A minibinder against a Deinococcus immunity protein

The surface this binder covers is part helix and part loop. The target's helices supply aliphatic side chains and a glutamate, and the loops around them add aromatic rings, polar groups and an arginine. The target is a contact-dependent growth inhibition system immunity protein from Deinococcus, possibly just one domain of it, and the binder is a 70-residue miniprotein. Nothing here has been measured: the structures and all effects on binding are computed predictions.

Target sequence: MRKPKASGQKKRKPIDTASSLAQLYQLRQPFSVGPDGQPSTFGSGLIDRCERLLVKPLRQFEPGDLRVMLYQQFYPETLVPLALPLLEQEPLLDGDGYPGDLLSSVLHQNASFWRNSPDLLSRIKTVVDQALSENGLSESERVSIEAFKAKMERPFADVLK

Starting binder sequence: MSEAARRAQDALEWFEKRSGDWDEQVRKSFARLFLKHFKKLRESGDPRVDEIIREFIEFARSLGVELSEE

The predicted pose of the binder on its target:
Amino acid sequence: MRKPKASGQKKRKPIDTASSLAQLYQLRQPFSVGPDGQPSTFGSGLIDRCERLLVKPLRQFEPGDLRVMLYQQFYPETLVPLALPLLEQEPLLDGDGYPGDLLSSVLHQNASFWRNSPDLLSRIKTVVDQALSENGLSESERVSIEAFKAKMERPFADVLK
Amino acid sequence: MSEAARRAQDALEWFEKRSGDWDEQVRKSFARLFLKHFKKLRESGDPRVDEIIREFIEFARSLGVELSEE
């Protein structure tokens, strides 16, 4: 007798962190590389970094790698699950920019991502409540967290006619 | 041509050459990233960068990616 369905419906498949995003999503290459094997640049270190991170094994991602890719909204379905255990342990974890920058990047995802990921939304709500109690939370980070919470309430209010 | 306009033109040409090979999500994420980069280059004041931004948005739209200058 199987069933009952749990809240959250489908279990998340484990992420193969030996793979890169390019391997997991079968992305075609090449990404930017100059003729001498050095990275091409357009005057944007950020573009170059994101290209390199697409081919970096996920198990080698540092918190700053998650911060950068999530702020640019690359593959949140894969990267938010990787960031959440870090943030559950340390909500204001410094991802090589400033305390709370990783959390800020995770919250930067579109409302549709959160709506389609209720299990992740439940977990991040706990993290943001913990972050709001932290002494190191800056005013700008508090404003960002409050905007996130308001954004998540808005679609419910908009459907009331 | 200003350095900002040259960098914008190089980036546009690179995106045009590569973006057809990407899946939709990578194309969308890079398109937003490149638009942000072009907007930084627009701070130079060179009107060629504004032209490149419009051309980029049109090209991204032809690939199914909706962008806005705002």

The binder presents its first two helices and the loop between them. On helix 1, R7, A11 and W14 rest against target F42. On helix 2, F30 and L33 lie against a patch that includes target L46, C50, L54 and F74. Each trial edits the running best, which to begin with is the starting design.

The first trial is S29->H, on helix 2, where the serine hydrogen-bonds to the backbone of target Q73 and packs against target F74. The predicted call on S29->H is no real difference. Histidine keeps the F74 contact but loses the hydrogen bond. Elsewhere, binder D23 exchanges its hydrogen bond to target Y75 for a salt bridge with target R28, so gains and losses may roughly cancel. The serine stays.

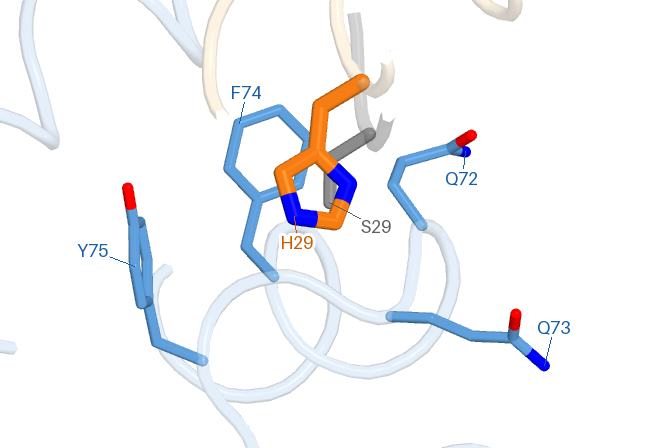
S29->H beside target Q72, Q73, F74 and Y75, with the old side chain gray, the new one orange and the target's residues blue. Each close-up shows one of several predicted models, with close polar atoms joined by dashes; the text counts only contacts that most of the models share.

The next trial pairs A11->R on helix 1 with Q25->L on helix 2. The alanine touches target F42, and the glutamine lies against target Y75. The predicted effect on binding, judged against the running best, is a large reduction. The variant has no reliable placement on the target, so there are no new contacts to read and no way to apportion the blame. Both edits are dropped.

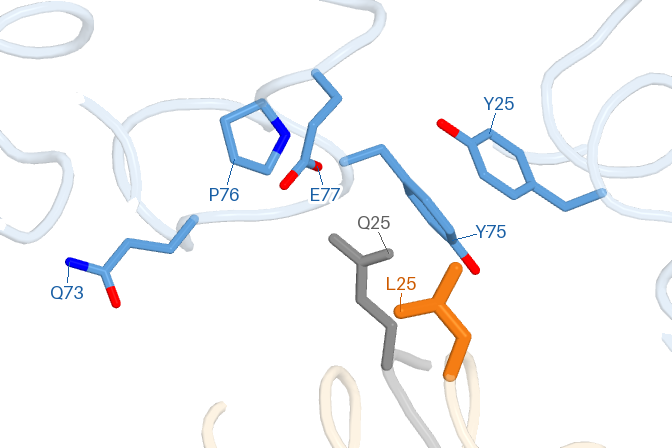
Q25->L with target Y25, Q73, Y75, P76 and E77.

F30->Q replaces a helix 2 ring that sits among target F31, E51, L54 and F74. Introduce it and what you get is a steep decline in predicted binding. The model cannot settle on a bound arrangement. I infer that a small polar amide is a poor substitute for a ring in these largely greasy surroundings, and the phenylalanine remains.

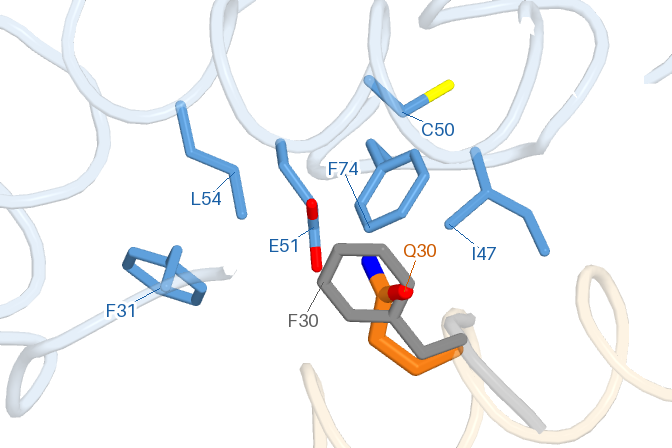
F30->Q laid onto the earlier design's pose, among target F31, I47, C50, E51, L54 and F74.

A11->Y puts a large ring where the alanine's methyl group meets target F42. Going by the prediction, it probably impairs binding severely. No trustworthy complex emerges, which leaves the cause open; at most we can say that this version of the binder does not appear to accommodate the tyrosine. It is discarded.

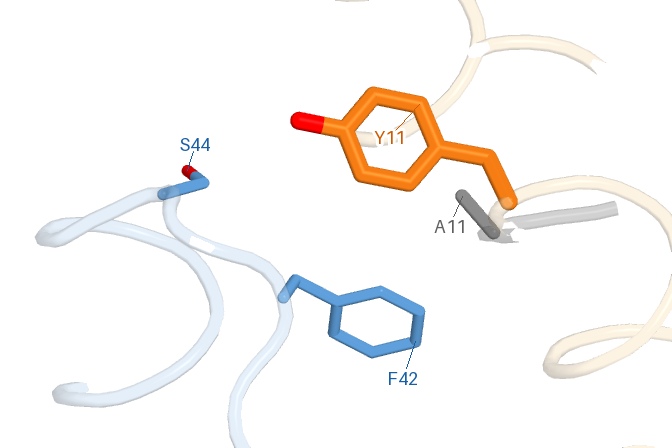
A11->Y near target F42 and S44.

K36->R changes a helix 2 lysine that has no persistent contact with the target. The computed call is essentially no difference. The arginine only grazes target L46 and Q72, and exchanging one long cation for another at the rim presumably changes little. We keep the lysine.

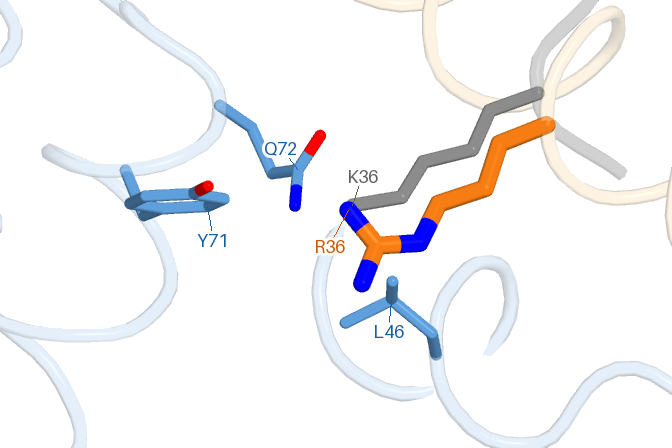
K36->R with target L46, Y71 and Q72.

S29->P returns to the serine that hydrogen-bonds to the target Q73 backbone and leans on target F74. Against the running best, the modelled effect on binding is a large improvement. Proline gives up the hydrogen bond and packs against both Q73 and F74. Histidine also lost that bond without gaining anything overall, so the benefit likely lies in proline's compact nonpolar ring or its constraint on the backbone. Proline often disrupts helices, but this one is fairly early in helix 2, where it may be easier to absorb. This becomes the running best.

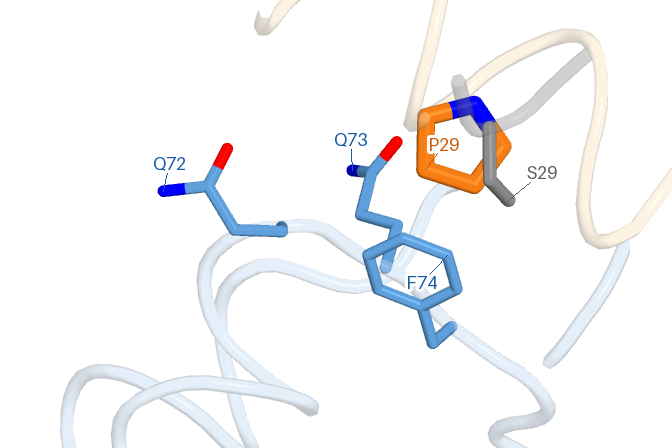
S29->P against target Q72, Q73 and F74.

R6->E and F30->R come together. R6, on helix 1, makes no lasting target contact, while F30 now packs against target C50, E51, L54 and F74. Make both edits and predicted binding declines. E6 stays clear of the target. R30 forms a salt bridge with target E51, hydrogen-bonds to the target P30 backbone and still touches F74, but it leaves C50 and L54. Those polar gains may not repay the lost packing, although a contribution from R6->E cannot be excluded. Neither is kept.

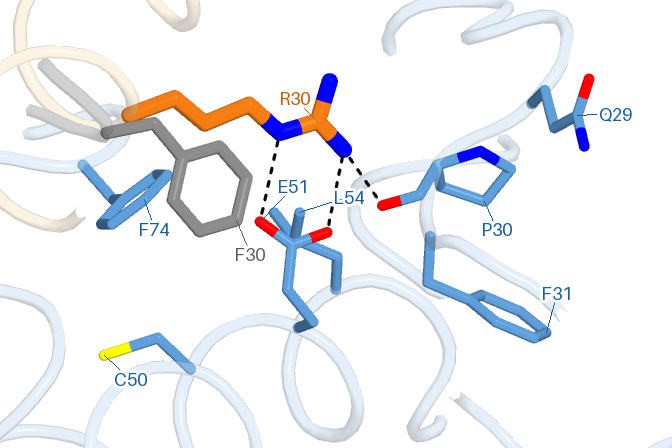
F30->R with target Q29, P30, F31, C50, E51, L54 and F74.

F30->I tries an aliphatic side chain in place of that same ring against target C50, E51, L54 and F74. It probably impairs binding, and by a wide margin in the model. Isoleucine touches target F31 and F74 but no longer C50, E51 or L54. Being hydrophobic is apparently not enough: a short, beta-branched side chain seems to lack the reach. The running best stands.

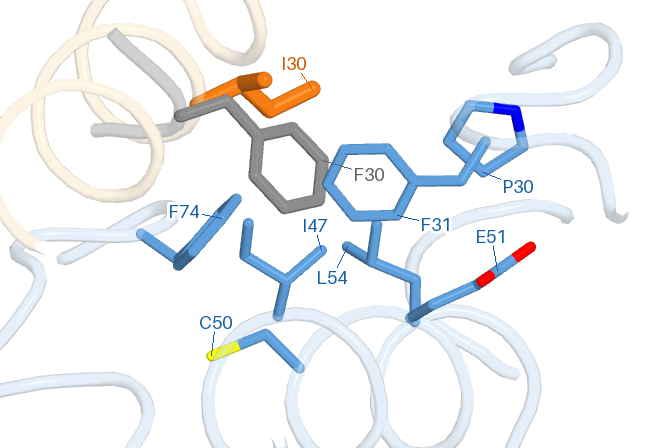
F30->I among target P30, F31, I47, C50, E51, L54 and F74.

V26->L enlarges a residue near the start of helix 2 that contacts target L27 and Y75. The call for predicted binding is about the same. Leucine keeps those neighbors and extends to target L54 and F74, yet the added contact brings no clear return, so extra bulk does not seem to be what this position needs. The valine is retained.

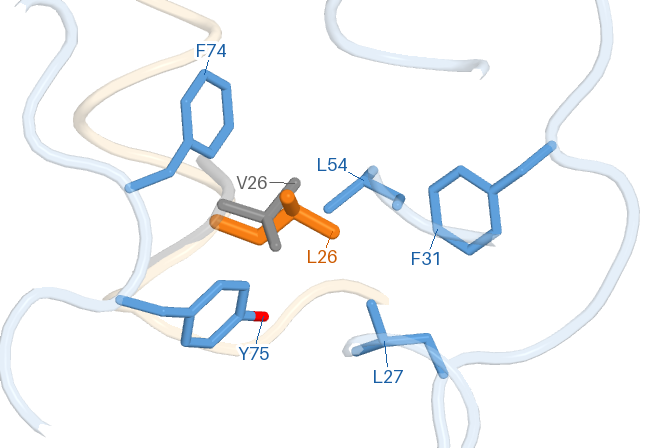
V26->L with target L27, F31, L54, F74 and Y75.

F30->M again replaces the ring lying against target C50, E51, L54 and F74. Judged against the running best, its computed effect on binding is neutral. Methionine holds on to C50, E51 and F74, while binder L33 picks up target I47 and binder R18 picks up target F31. A long, flexible, nonpolar side chain can plausibly fill much of the ring's space, as glutamine, arginine and isoleucine seem unable to do. With no advantage, it is not adopted.

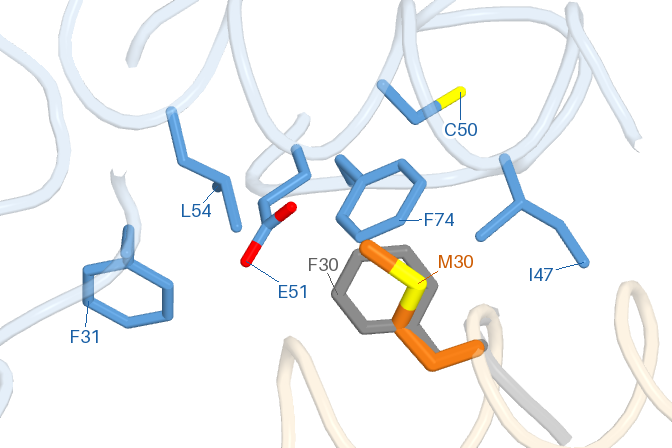
F30->M among target F31, I47, C50, E51, L54 and F74.

F34->L trims a helix 2 side chain that packs against target F42 and I47. Introduce the leucine and what you get is an improvement in predicted binding. It touches only I47, but binder W14 and F30 now reach I47 as well, and binder R32 gains a hydrogen bond to the target Q72 backbone. My reading is that the smaller residue lets its neighbors settle closer. L34 joins P29 in the running best.

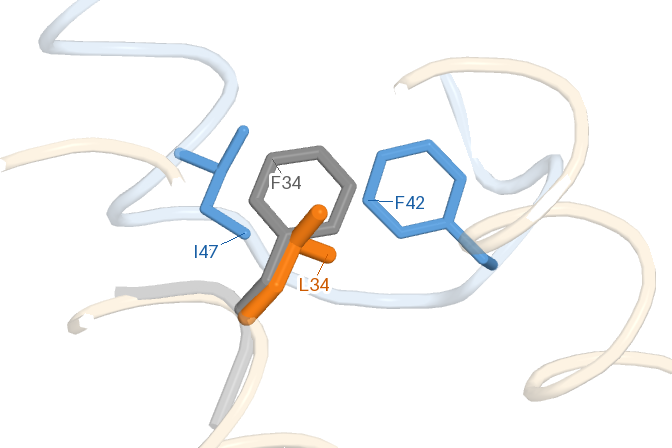
F34->L beside target F42 and I47.

D21->N removes the charge at the end of helix 1, where the aspartate packs against target R28 and forms a salt bridge with it. In the model, it probably makes no difference to binding. The asparagine lies against target R28 and Q29, and its backbone hydrogen-bonds to that of R28, while binder L33 loses target F74. The salt bridge appears replaceable, but the edit is not taken up here.

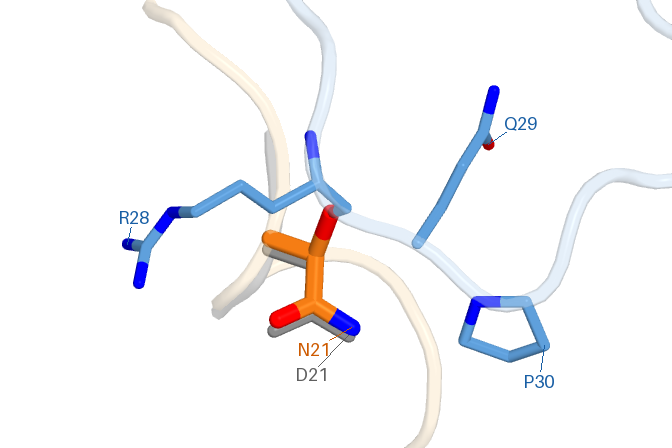
D21->N with target R28, Q29 and P30.

R18->V and H37->N alter both helices. R18, on helix 1, packs against target F31 and forms a salt bridge with target E51. H37, on helix 2, touches target F42 and S44 and hydrogen-bonds to the F42 backbone. The predicted call on the pair is worse. V18 touches target Q29 and has no salt bridge; N37 keeps the hydrogen bond and S44 but no longer packs on F42. Some new contacts appear, but binder W14 loses target I47, binder F30 loses target C50, and binder R32 loses its bond to the target Q72 backbone. Either edit could be responsible, and both are set aside.

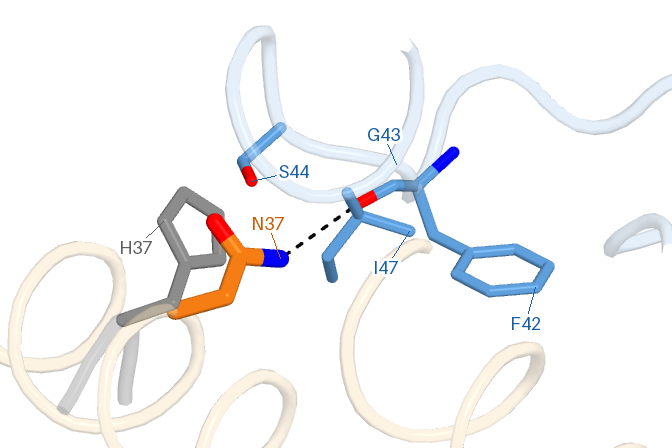
H37->N with target F42, G43, S44 and I47.

Q25->I changes the helix 2 glutamine resting on target Y75. The expected effect on binding, relative to the running best, is a reduction. Isoleucine touches both target F74 and Y75, but binder D23 stops packing against Y75 and binder L33 against F74. The branched side chain may win its own contact at its neighbors' expense. The glutamine stays.

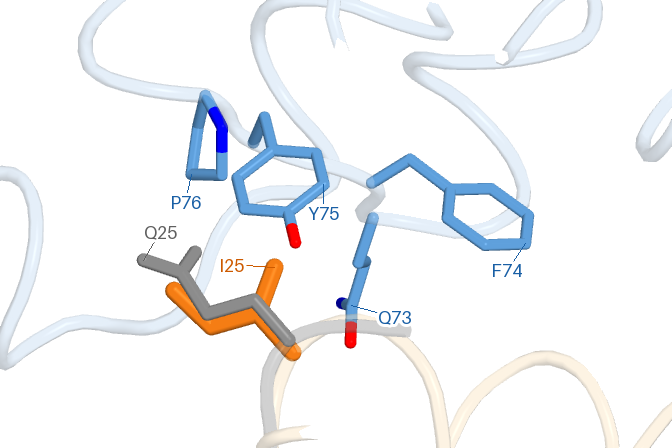
Q25->I beside target Q73, F74, Y75 and P76.

D23->F and L33->Y introduce two aromatic rings. D23, in the connecting loop, packs against and hydrogen-bonds to target Y75, and L33, on helix 2, nestles among target L46, I47, C50, Q72 and F74. Put both in and predicted binding falls sharply. The model finds no dependable way to seat the binder. Crowding at position 33 and the lost hydrogen bond at 23 are both plausible causes, and this trial cannot separate them. Neither edit goes forward.

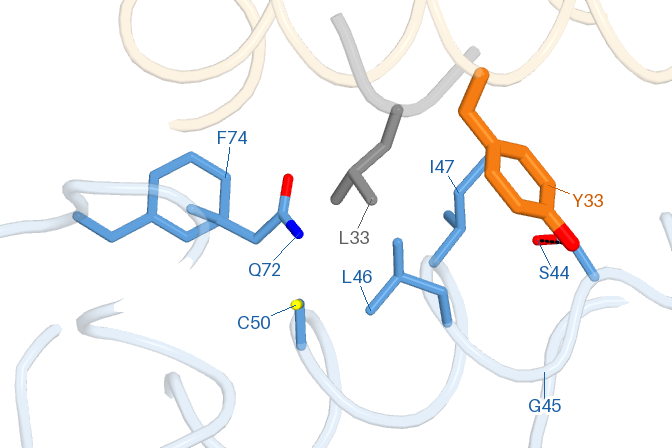
L33->Y with target S44, G45, L46, I47, C50, Q72 and F74.

D21->N now comes with V26->A. The aspartate has its salt bridge to target R28, and the valine touches target L27 and Y75. Together the edits probably improve binding, as modelled. N21 hydrogen-bonds to R28, including backbone to backbone, and packs against R28 and target P30. A26 touches only Y75, with binder D23 taking over the L27 contact. Binder R18 gains a hydrogen bond to target S40 and packs against target E51, while binder R7 leaves target F42 and binder H37 leaves target S44. Since D21->N alone was neutral on this same design, the gain seems to need the alanine, by itself or in combination, perhaps because it lets the loop sit closer. Both edits enter the running best.

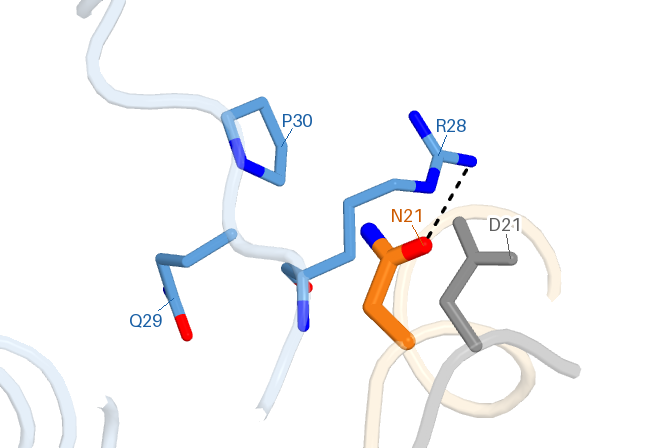
D21->N against target R28, Q29 and P30.

W22->N replaces the loop tryptophan, which now packs against target L54. The computed call is far worse. Asparagine merely brushes target R28. Binder N21 loses its backbone hydrogen bond to R28, and binder R18 loses its hydrogen bond to target S40 and its packing against target E51. The indole likely does more than cover L54, also bracing this end of the interface. The tryptophan is kept.

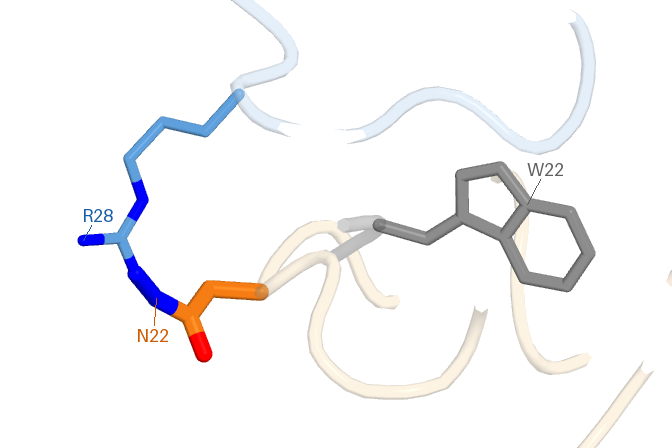
W22->N near target R28, with the old binder laid onto the new pose.

A11->Y is tried on the current design, where the alanine still touches target F42. Its predicted effect on binding, judged against the running best, is neutral. Tyrosine packs against F42, while binder R18 loses its hydrogen bond to target S40 and binder L33 loses target F74. The same edit was predicted to be very damaging in the starting design, so the intervening changes appear to have made the binder more tolerant, though the contacts do not show how. The alanine stays.

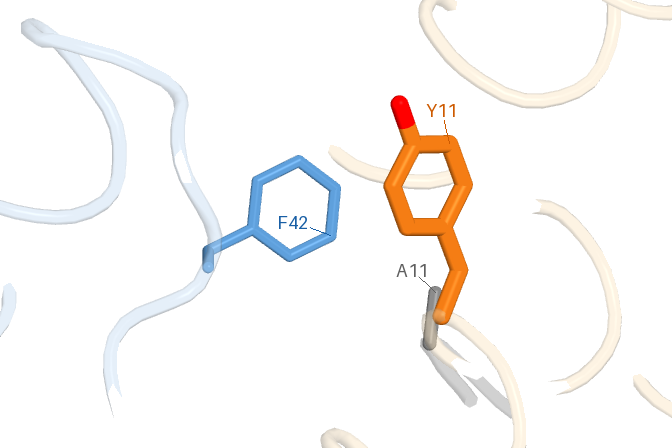
A11->Y beside target F42.

R18->S and L33->W shrink one side chain and enlarge another. R18 hydrogen-bonds to target S40 and both packs and forms a salt bridge with target E51; L33 sits against target L46, I47, Q72 and F74. Introduce the pair and what you get is a large decline in predicted binding, with no credible bound structure. Serine is too short to be likely to replace the arginine's contacts, and tryptophan may overfill the leucine's site, but neither is tested alone. Both are dropped.

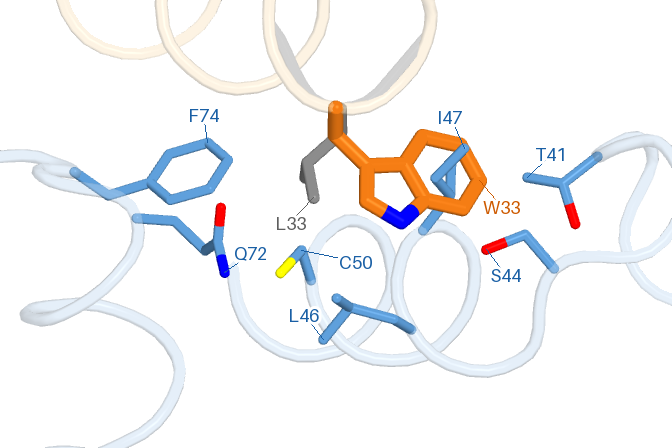
L33->W laid onto the earlier design's pose, with target T41, S44, L46, I47, C50, Q72 and F74.

The best design overall carries D21->N, V26->A, S29->P and F34->L. It is predicted to bind far better than the start, and its interface is modelled with confidence.

Final binder sequence: MSEAARRAQDALEWFEKRSGNWDEQARKPFARLLLKHFKKLRESGDPRVDEIIREFIEFARSLGVELSEE

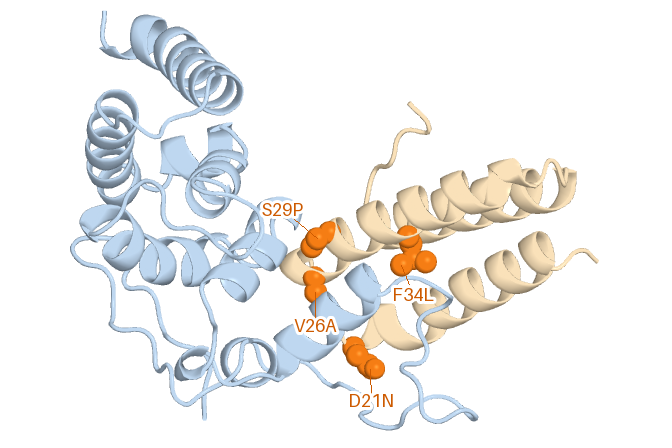
The whole final complex, with the target pale blue, the binder pale orange and the side chains that differ from the start as orange spheres.

What the predictions favor on this target is a well-fitted nonpolar center. Binder position 30 needs a hydrophobic side chain with reach, phenylalanine or methionine, for the patch formed by target I47, C50, E51, L54 and F74; glutamine and isoleucine are poor choices, and probably arginine too. Position 22 favors tryptophan against target L54, and proline at 29, against target Q72 to F74, gives the largest single predicted gain. Leucine is preferred to phenylalanine at 34. Leucine is also the safe choice at 33, where aromatic replacements fare badly, though only ever alongside another edit.

Around that center, the predictions favor binder N21 against target R28 together with a small A26 against target Y75, and glutamine over isoleucine at 25. Binder R18 at target S40 and E51, D23 at target Y75, R32 at target Q72 and Q73, and W14 and H37 at target F42 are reasonable to keep, although none is tested by itself. Position 11 is safest as alanine, since tolerance of a ring there depends on the rest of the binder. Above all, avoid shortening the side chains at 22 and 30 or making them polar, and avoid adding bulk just to touch more of the target: the edits carried forward add little or no size, and two of them remove it.